# Reading a two-helix binder against a PglD N-terminal domain-containing protein

The target is the PglD N-terminal domain-containing protein from Lewinella sp. 4G2, and the binder is a 91-residue minibinder.

Target sequence: MGTNDLNTQPILVGMGGHALVVRELLESLGFSPKGYLDDSSGDDFAEKLPYLGSESSPEIQPLLREHPLCITVGTNAIRARLDEQLSSLGGQILEPIIHPTAYVSDSASLAAGTQVLPQAAVNARSVVGRCVIINTSAIVEHECQIGDYCHLAPGSVLAGNVTLGKSVFVGANASIIQGIKVGEKVIIGAGAVVIRDVPAGATVVGNPARIIKLR

Starting binder sequence: MSEAEARRESVRRRARFYRRLLEGKLRELEEAERRYGPDSPEARRARRRYRNAKRYLRQIFRNFYRELYGPGSRPFTTDAEQDAFLRELLS

Modelled complex:
Amino acid sequence: MGTNDLNTQPILVGMGGHALVVRELLESLGFSPKGYLDDSSGDDFAEKLPYLGSESSPEIQPLLREHPLCITVGTNAIRARLDEQLSSLGGQILEPIIHPTAYVSDSASLAAGTQVLPQAAVNARSVVGRCVIINTSAIVEHECQIGDYCHLAPGSVLAGNVTLGKSVFVGANASIIQGIKVGEKVIIGAGAVVIRDVPAGATVVGNPARIIKLR
Amino acid sequence: MSEAEARRESVRRRARFYRRLLEGKLRELEEAERRYGPDSPEARRARRRYRNAKRYLRQIFRNFYRELYGPGSRPFTTDAEQDAFLRELLS
């Protein structure tokens, strides 16, 4: 395996529970992760994946130029910070990864770093930003626009023409009806049913969803 | 180098890697069929891996097409069209 195989050996950035899911996806697609970056060496959860150092350490900078990065942190703000930090040092984020059981329409587009997990769907003409997590069985219907660093938790559903700002979290089994606009950094609680636009920074819960916090 | 030229060169480098990945999976399938027979468990597993890789990489290559020709462009829909796109891009 020469330098031509750089993309087959991504480096995982952040080694938590979500990283286990993404590691399995990468391996199922034929990648052989090089190792991981984290603030400190992991525990037994790393399961023989080499610890390559802290993402803030200068010793890892040659690795950033040789291996694409897969940021495996579920928390939106942390994932965004890591993408900005490592990209500024010349790191290259891996192309989107799509589980073999997921559906992604030919007319949809996904930016680098986006992860589409098992049984998720991304339908016609939807545009998905950078480093988005579309988690297990999440559904993005037609003509949605999803900002960078969003996380659609398992079983969440966006109906058609939904717009999410950057860093939105859509909780497990939550749903958003057609045409809704959700501002950046909104948190939608698990099981919530969103039937009206949500202003940036809000936390909403319930059916119908209502604001319980506004930052 | 112009922005358009830089974009095309970046896409070429990435597409070359992914084409090689797909070709590798095909070679693994062909070797398994030759060595163990087309109906063997080994060949069936390699065929599954090749089909999965092919479906995944279709999405990636179509993203590359849209990256070059714009988000409203209509990329290829068949294997033959995909091969033609990649051949021209990587020539």

Nobody has measured binding here: the structures and the effects of every swap are computed by a structure prediction model.

## Helix 1 beside the target's L29–F31 stretch

The first parent sequence is the starting binder. What happens when L21, on helix 1, becomes histidine, in the swap L21H?

Result: L21H is predicted to be beneficial, and it joins the parent sequence. L21 makes only slight contact with the target's L29. H21 hydrogen-bonds to the backbone of L29 and rests against G30 and F31. Elsewhere, binder R20 gains a salt bridge with target D5, while R62 loses a hydrogen bond to the backbone of D106. A likely reason for the gain is that histidine can offer both a polar group and a flat ring, where leucine offers only grease.

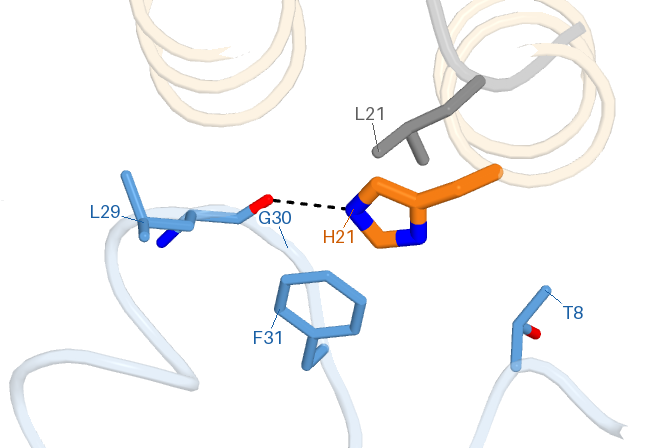
Close-up of L21H with target residues T8, L29, G30 and F31; the old side chain is gray, the new one orange and the target blue. The close-ups each come from a single predicted structure, whose polar contacts are dashed; the discussion ignores those that don't recur across predictions.

## Helix 2 near V104 and D106

Q59 sits on helix 2. Glutamate is almost the same size but carries a negative charge. How does the Q59E mutant fare?

Result: predicted binding is greatly reduced, so Q59 stays. In the parent sequence, Q59 touches I98 and hydrogen-bonds to the backbone of V104. E59 still touches I98 but loses that hydrogen bond, and its negative charge now lies close to the target's D106. Repulsion between the two acids probably contributes. The R20–D5 salt bridge also disappears in this mutant.

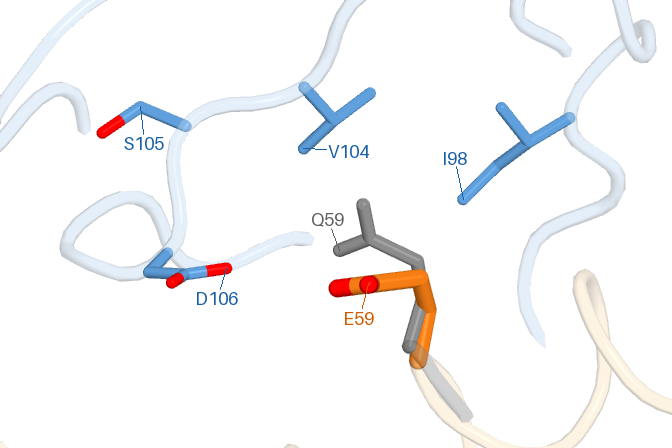
Close-up of Q59E with target residues I98, V104, S105 and D106.

## The first half of helix 1

R13 lies near the start of helix 1. What does reversing its charge, with R13E, do?

Result: R13E is predicted to be neutral, and the parent sequence is kept. R13 hydrogen-bonds to the target's Q92, whereas E13 has no lasting contact with the target. Losing this one polar contact seems to cost little, perhaps because the side chain is otherwise free to sit in water.

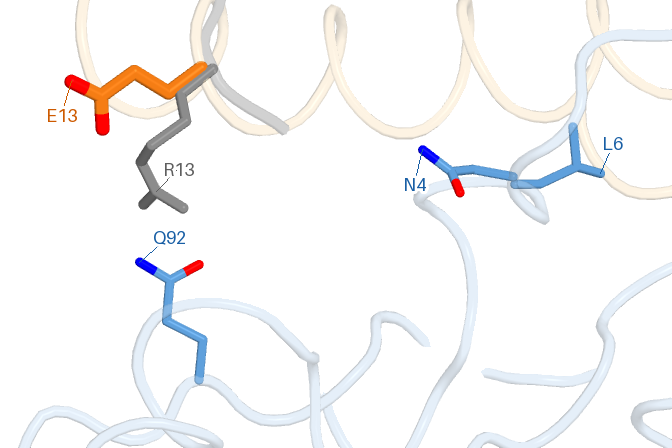
Close-up of R13E with target residues N4, L6 and Q92.

Further along the same helix is Y18. Would an arginine serve there, given that the acidic E95 is part of the target surface? The swap is Y18R.

Result: it is predicted to be strongly deleterious, and Y18 remains. The tyrosine lies against F31, L94 and E95 and hydrogen-bonds to the backbone of E95. For R18 the model settles on no reliable placement, so its new contacts cannot be read. The loss of the aromatic ring is a reasonable suspect, since a positive charge near E95 does not make up for it.

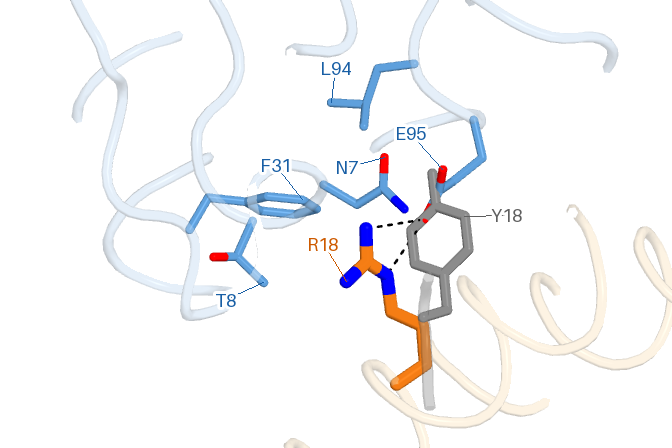
Close-up of Y18R with target residues N7, T8, F31, L94 and E95.

Next to it is F17. Can proline, which is also nonpolar but much smaller, take its place in F17P?

Result: predicted binding is reduced, and F17 is retained. The phenylalanine nestles among L6, N7, T8, F31, P68 and L94, while P17 keeps only L6. H21 picks up a contact with T8, which does not compensate. The simplest inference is that proline is too small to fill the space the aromatic ring occupied.

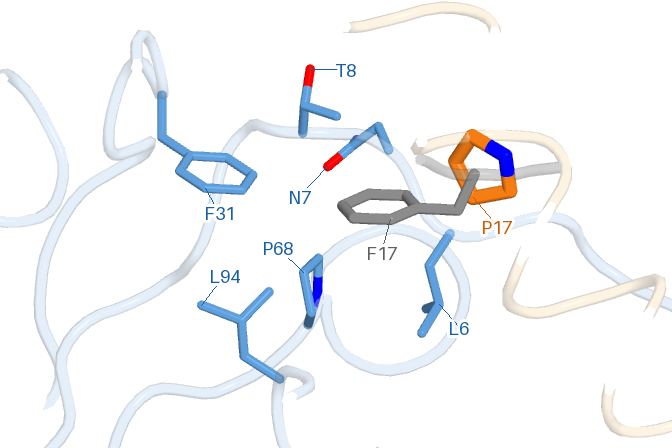
Close-up of F17P with target residues L6, N7, T8, F31, P68 and L94.

Back at position 13, what if arginine gives way to a greasy side chain instead of an acidic one, as in R13I?

Result: this swap is predicted to be deleterious, so R13 stays. The hydrogen bond to Q92 goes, and I13 only grazes M1, G2 and N4. The lost bond cannot be the whole story, because R13E loses it too without a predicted penalty. One possibility is that a nonpolar side chain left largely unpacked is less welcome here than a charged one.

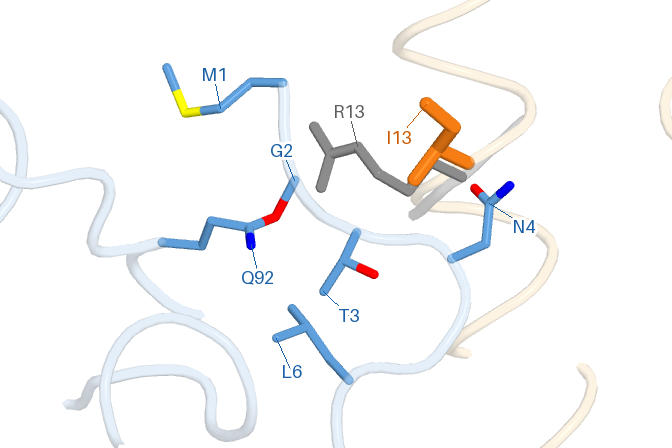
Close-up of R13I with target residues M1, G2, T3, N4, L6 and Q92.

## Position 25 and the target's G30

K25 is on helix 1, one turn beyond H21. What does a large aromatic do there, in the K25Y mutant?

Result: predicted binding is greatly reduced, and K25 is kept. The lysine hydrogen-bonds to the backbone of G30 and lies against that residue. Y25 hydrogen-bonds to the backbone of both L29 and G30, so its own contacts look respectable. The damage shows up elsewhere: F17 loses P68, Y18 loses F31, and R20 loses its salt bridge with D5. Tyrosine's bulk may be pushing the helix away from its earlier fit.

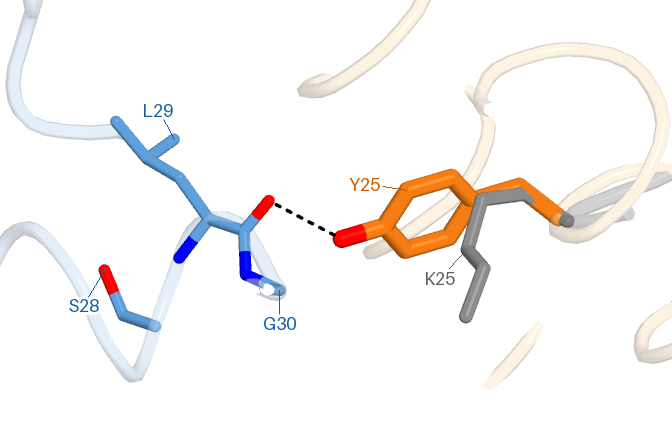
Close-up of K25Y, with the old binder laid onto the new pose, and target residues S28, L29 and G30.

Isoleucine is nonpolar too, but more compact and without a ring. Is K25I any different?

Result: K25I is predicted to be beneficial, and it is carried forward alongside L21H. I25 gives up the hydrogen bond but still rests against G30. The R20–D5 salt bridge and the contact between I60 and P96 are lost, so the contact list alone does not account for the gain. A compact nonpolar side chain may simply suit the space beside glycine.

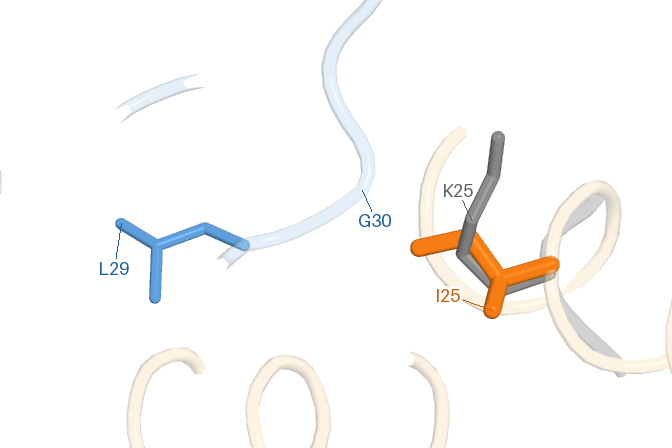
Close-up of K25I with target residues L29 and G30.

## Around the target's E95 and P96

R14 is on helix 1. What does the binder lose or gain if its charge is removed, with R14I?

Result: the swap is predicted to be strongly deleterious, and R14 remains. The arginine forms a salt bridge with the target's E95; I14 only brushes Q92 and E95. A neutral, greasy side chain cannot pair with an acid, which is the likely reason for the drop.

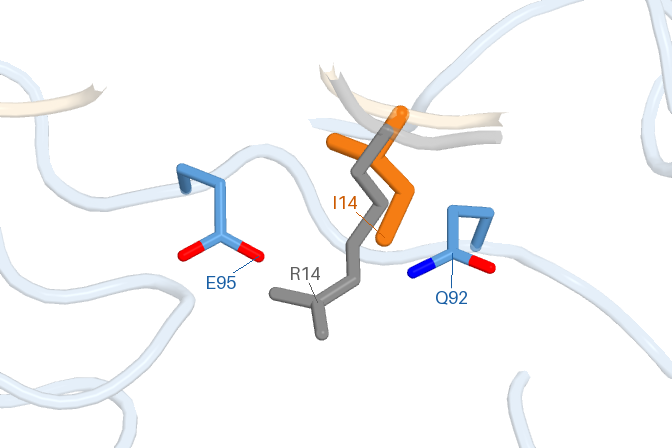
Close-up of R14I with target residues Q92 and E95.

Across on helix 2, I60 faces the same region. Does it matter whether this nonpolar side chain is branched or long and flexible? The mutant is I60M.

Result: predicted binding is essentially unchanged, and the parent sequence keeps I60. The isoleucine rests against E95, whereas M60 makes lighter contact with E95, P96 and I98. R16 also gains a salt bridge with D5. Both side chains are nonpolar and of similar size, which fits the neutral outcome.

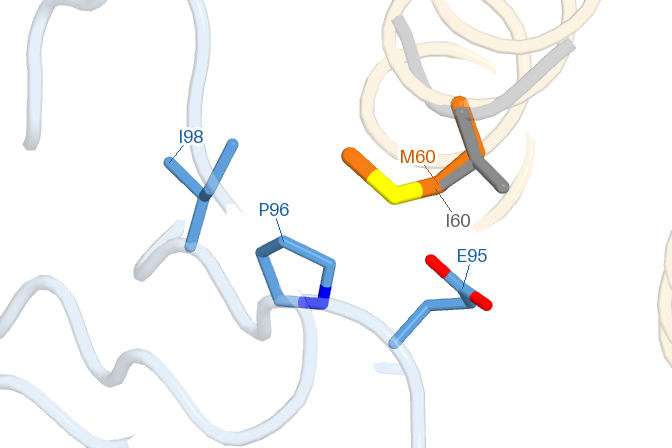
Close-up of I60M with target residues E95, P96 and I98.

One turn earlier on helix 2 is Y56. Is its hydroxyl enough without the ring, as Y56S asks?

Result: Y56S is predicted to be deleterious, so Y56 stays. The tyrosine covers L29, F31, P96 and I97 and hydrogen-bonds to the backbone of P96. S56 keeps only L29. R20 regains its salt bridge with D5 and N63 hydrogen-bonds to the backbone of L110, but R62 loses its salt bridge with D106. Serine is probably too small to replace the aromatic surface.

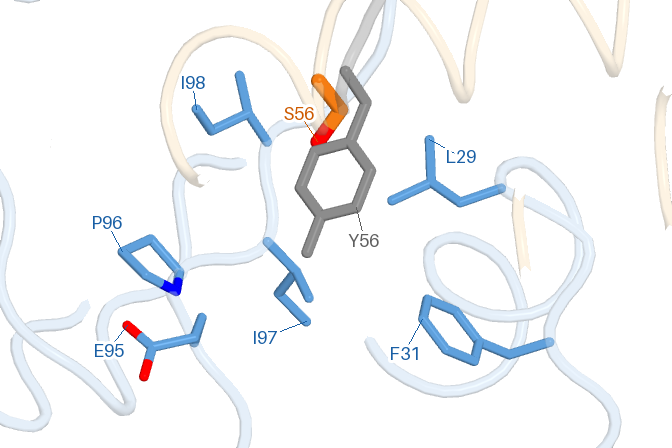
Close-up of Y56S with target residues L29, F31, E95, P96, I97 and I98.

## Along helix 2, from S28 to D106

N52 sits near the start of helix 2's contact surface. What follows if this polar side chain becomes valine, in N52V?

Result: the swap is predicted to be neutral, and N52 is kept. The asparagine hydrogen-bonds to the backbone of S28 and touches P100. V52 loses the hydrogen bond and keeps P100, while P96 loses contact with Y56 but gains it with I60. Valine's nonpolar surface beside a proline may offset the missing polar contact.

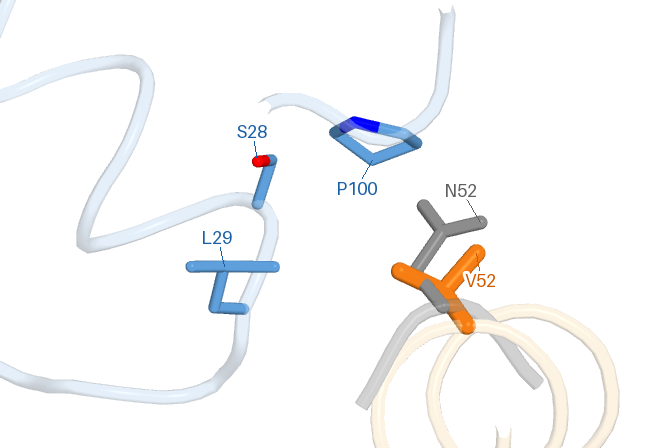
Close-up of N52V with target residues S28, L29 and P100.

Near the other end of this surface is R62. Is lysine an equivalent positive charge there, in R62K?

Result: predicted binding is unchanged, and R62 stays. The arginine lies against D106 and forms a salt bridge with it; K62 keeps the salt bridge with less packing. Preserving the charge pair appears to be enough.

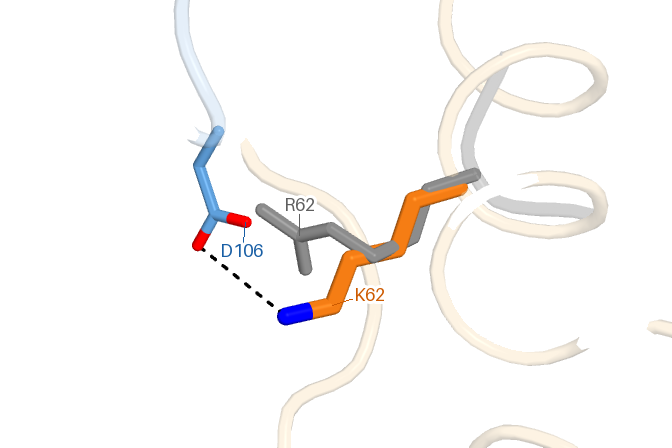
Close-up of R62K with target residue D106.

R49 comes just before N52. What does trading its long charged side chain for isoleucine, with R49I, do?

Result: R49I is predicted to be beneficial, and it joins L21H and K25I in the parent sequence. Both side chains touch the target only lightly: R49 meets E27, S28 and G30, and I49 meets these and L29. So small a change in contacts does not clearly explain the gain, though a nonpolar side chain near L29 is plausible chemistry.

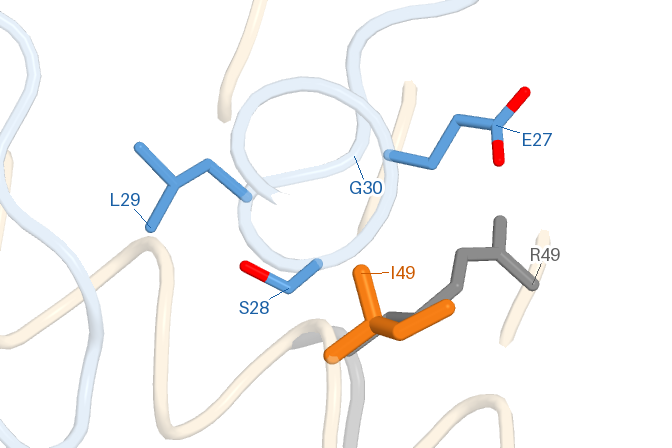
Close-up of R49I with target residues E27, S28, L29 and G30.

## Positions 17 and 49 revisited

F17 has been tested with proline. How does a small polar side chain, in F17N, compare?

Result: predicted binding is reduced, and F17 is kept. The phenylalanine's contacts with L6, N7, T8, F31, P68 and L94 shrink to a light touch on N4 and L6. H21 gains T8, but R20 loses a hydrogen bond to the backbone of L6. As with proline, the missing aromatic bulk is the likeliest cause.

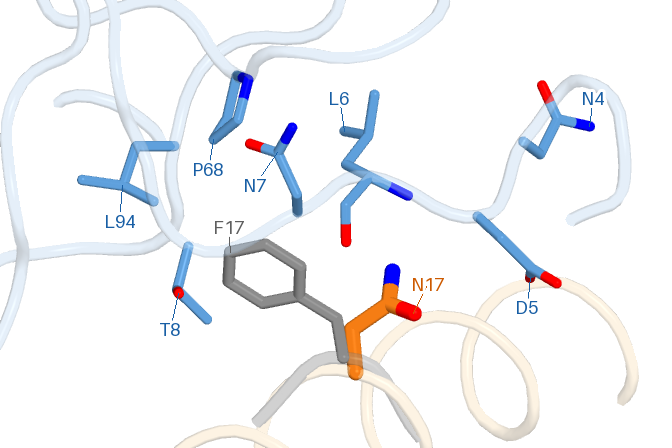
Close-up of F17N with target residues N4, D5, L6, N7, T8, P68 and L94.

Is position 49 content with any uncharged side chain, or does it matter that isoleucine is greasy? I49S puts the question.

Result: the swap is predicted to be deleterious, and I49 remains. Isoleucine's light contacts with E27, S28, L29 and G30 dwindle to a brush with G30 alone. Serine is smaller and more polar, which probably explains the loss.

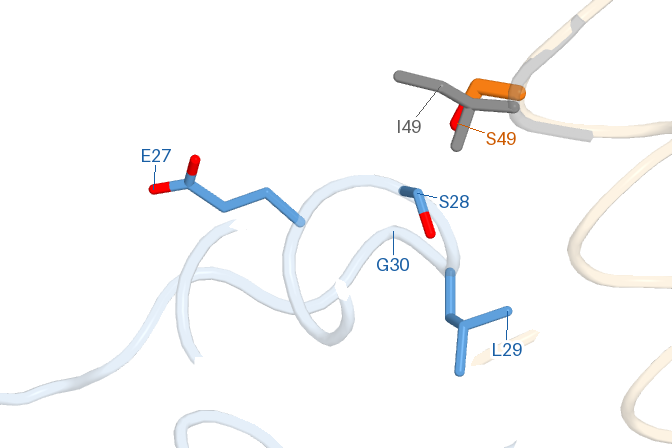
Close-up of I49S with target residues E27, S28, L29 and G30.

## The best design

The overall best is the starting binder with L21H, K25I and R49I, and its predicted binding is greatly improved over the start.

Best binder sequence: MSEAEARRESVRRRARFYRRHLEGILRELEEAERRYGPDSPEARRARRIYRNAKRYLRQIFRNFYRELYGPGSRPFTTDAEQDAFLRELLS

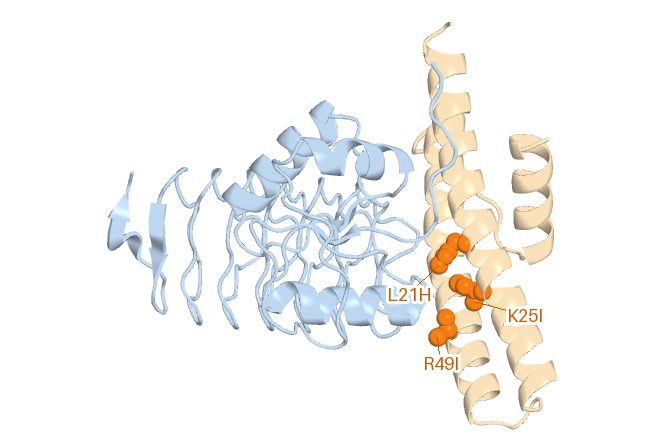
The whole final complex, with the target pale blue, the binder pale orange and the side chains that differ from the start as orange spheres.

## What this target wants from a binder

The predictions favor aromatic side chains at three binder positions. F17 fills the space among L6, F31, P68 and L94, Y18 sits by E95, and Y56 covers L29, P96 and I97. Every replacement tried at these positions lowers predicted binding. Proline at 17 also carries the general risk of disturbing a helix.

Charge matters where the target is acidic. R14 should stay positive to pair with E95, and position 62 accepts either arginine or lysine opposite D106. Position 59 favors neutral glutamine, and an acid near D106 is best avoided.

Around L29 and G30, the predictions favor histidine at 21 and isoleucine at 25 and 49. Size matters at 25, where tyrosine fares badly, and serine is a poor choice at 49. The contacts only partly explain the gains at 25 and 49, so those two lessons are less certain.

Other positions are more forgiving: 52 tolerates asparagine or valine, and 60 isoleucine or methionine. Position 13 accepts arginine or glutamate but not isoleucine, a reminder that greasy side chains help only where the target gives them something to rest against.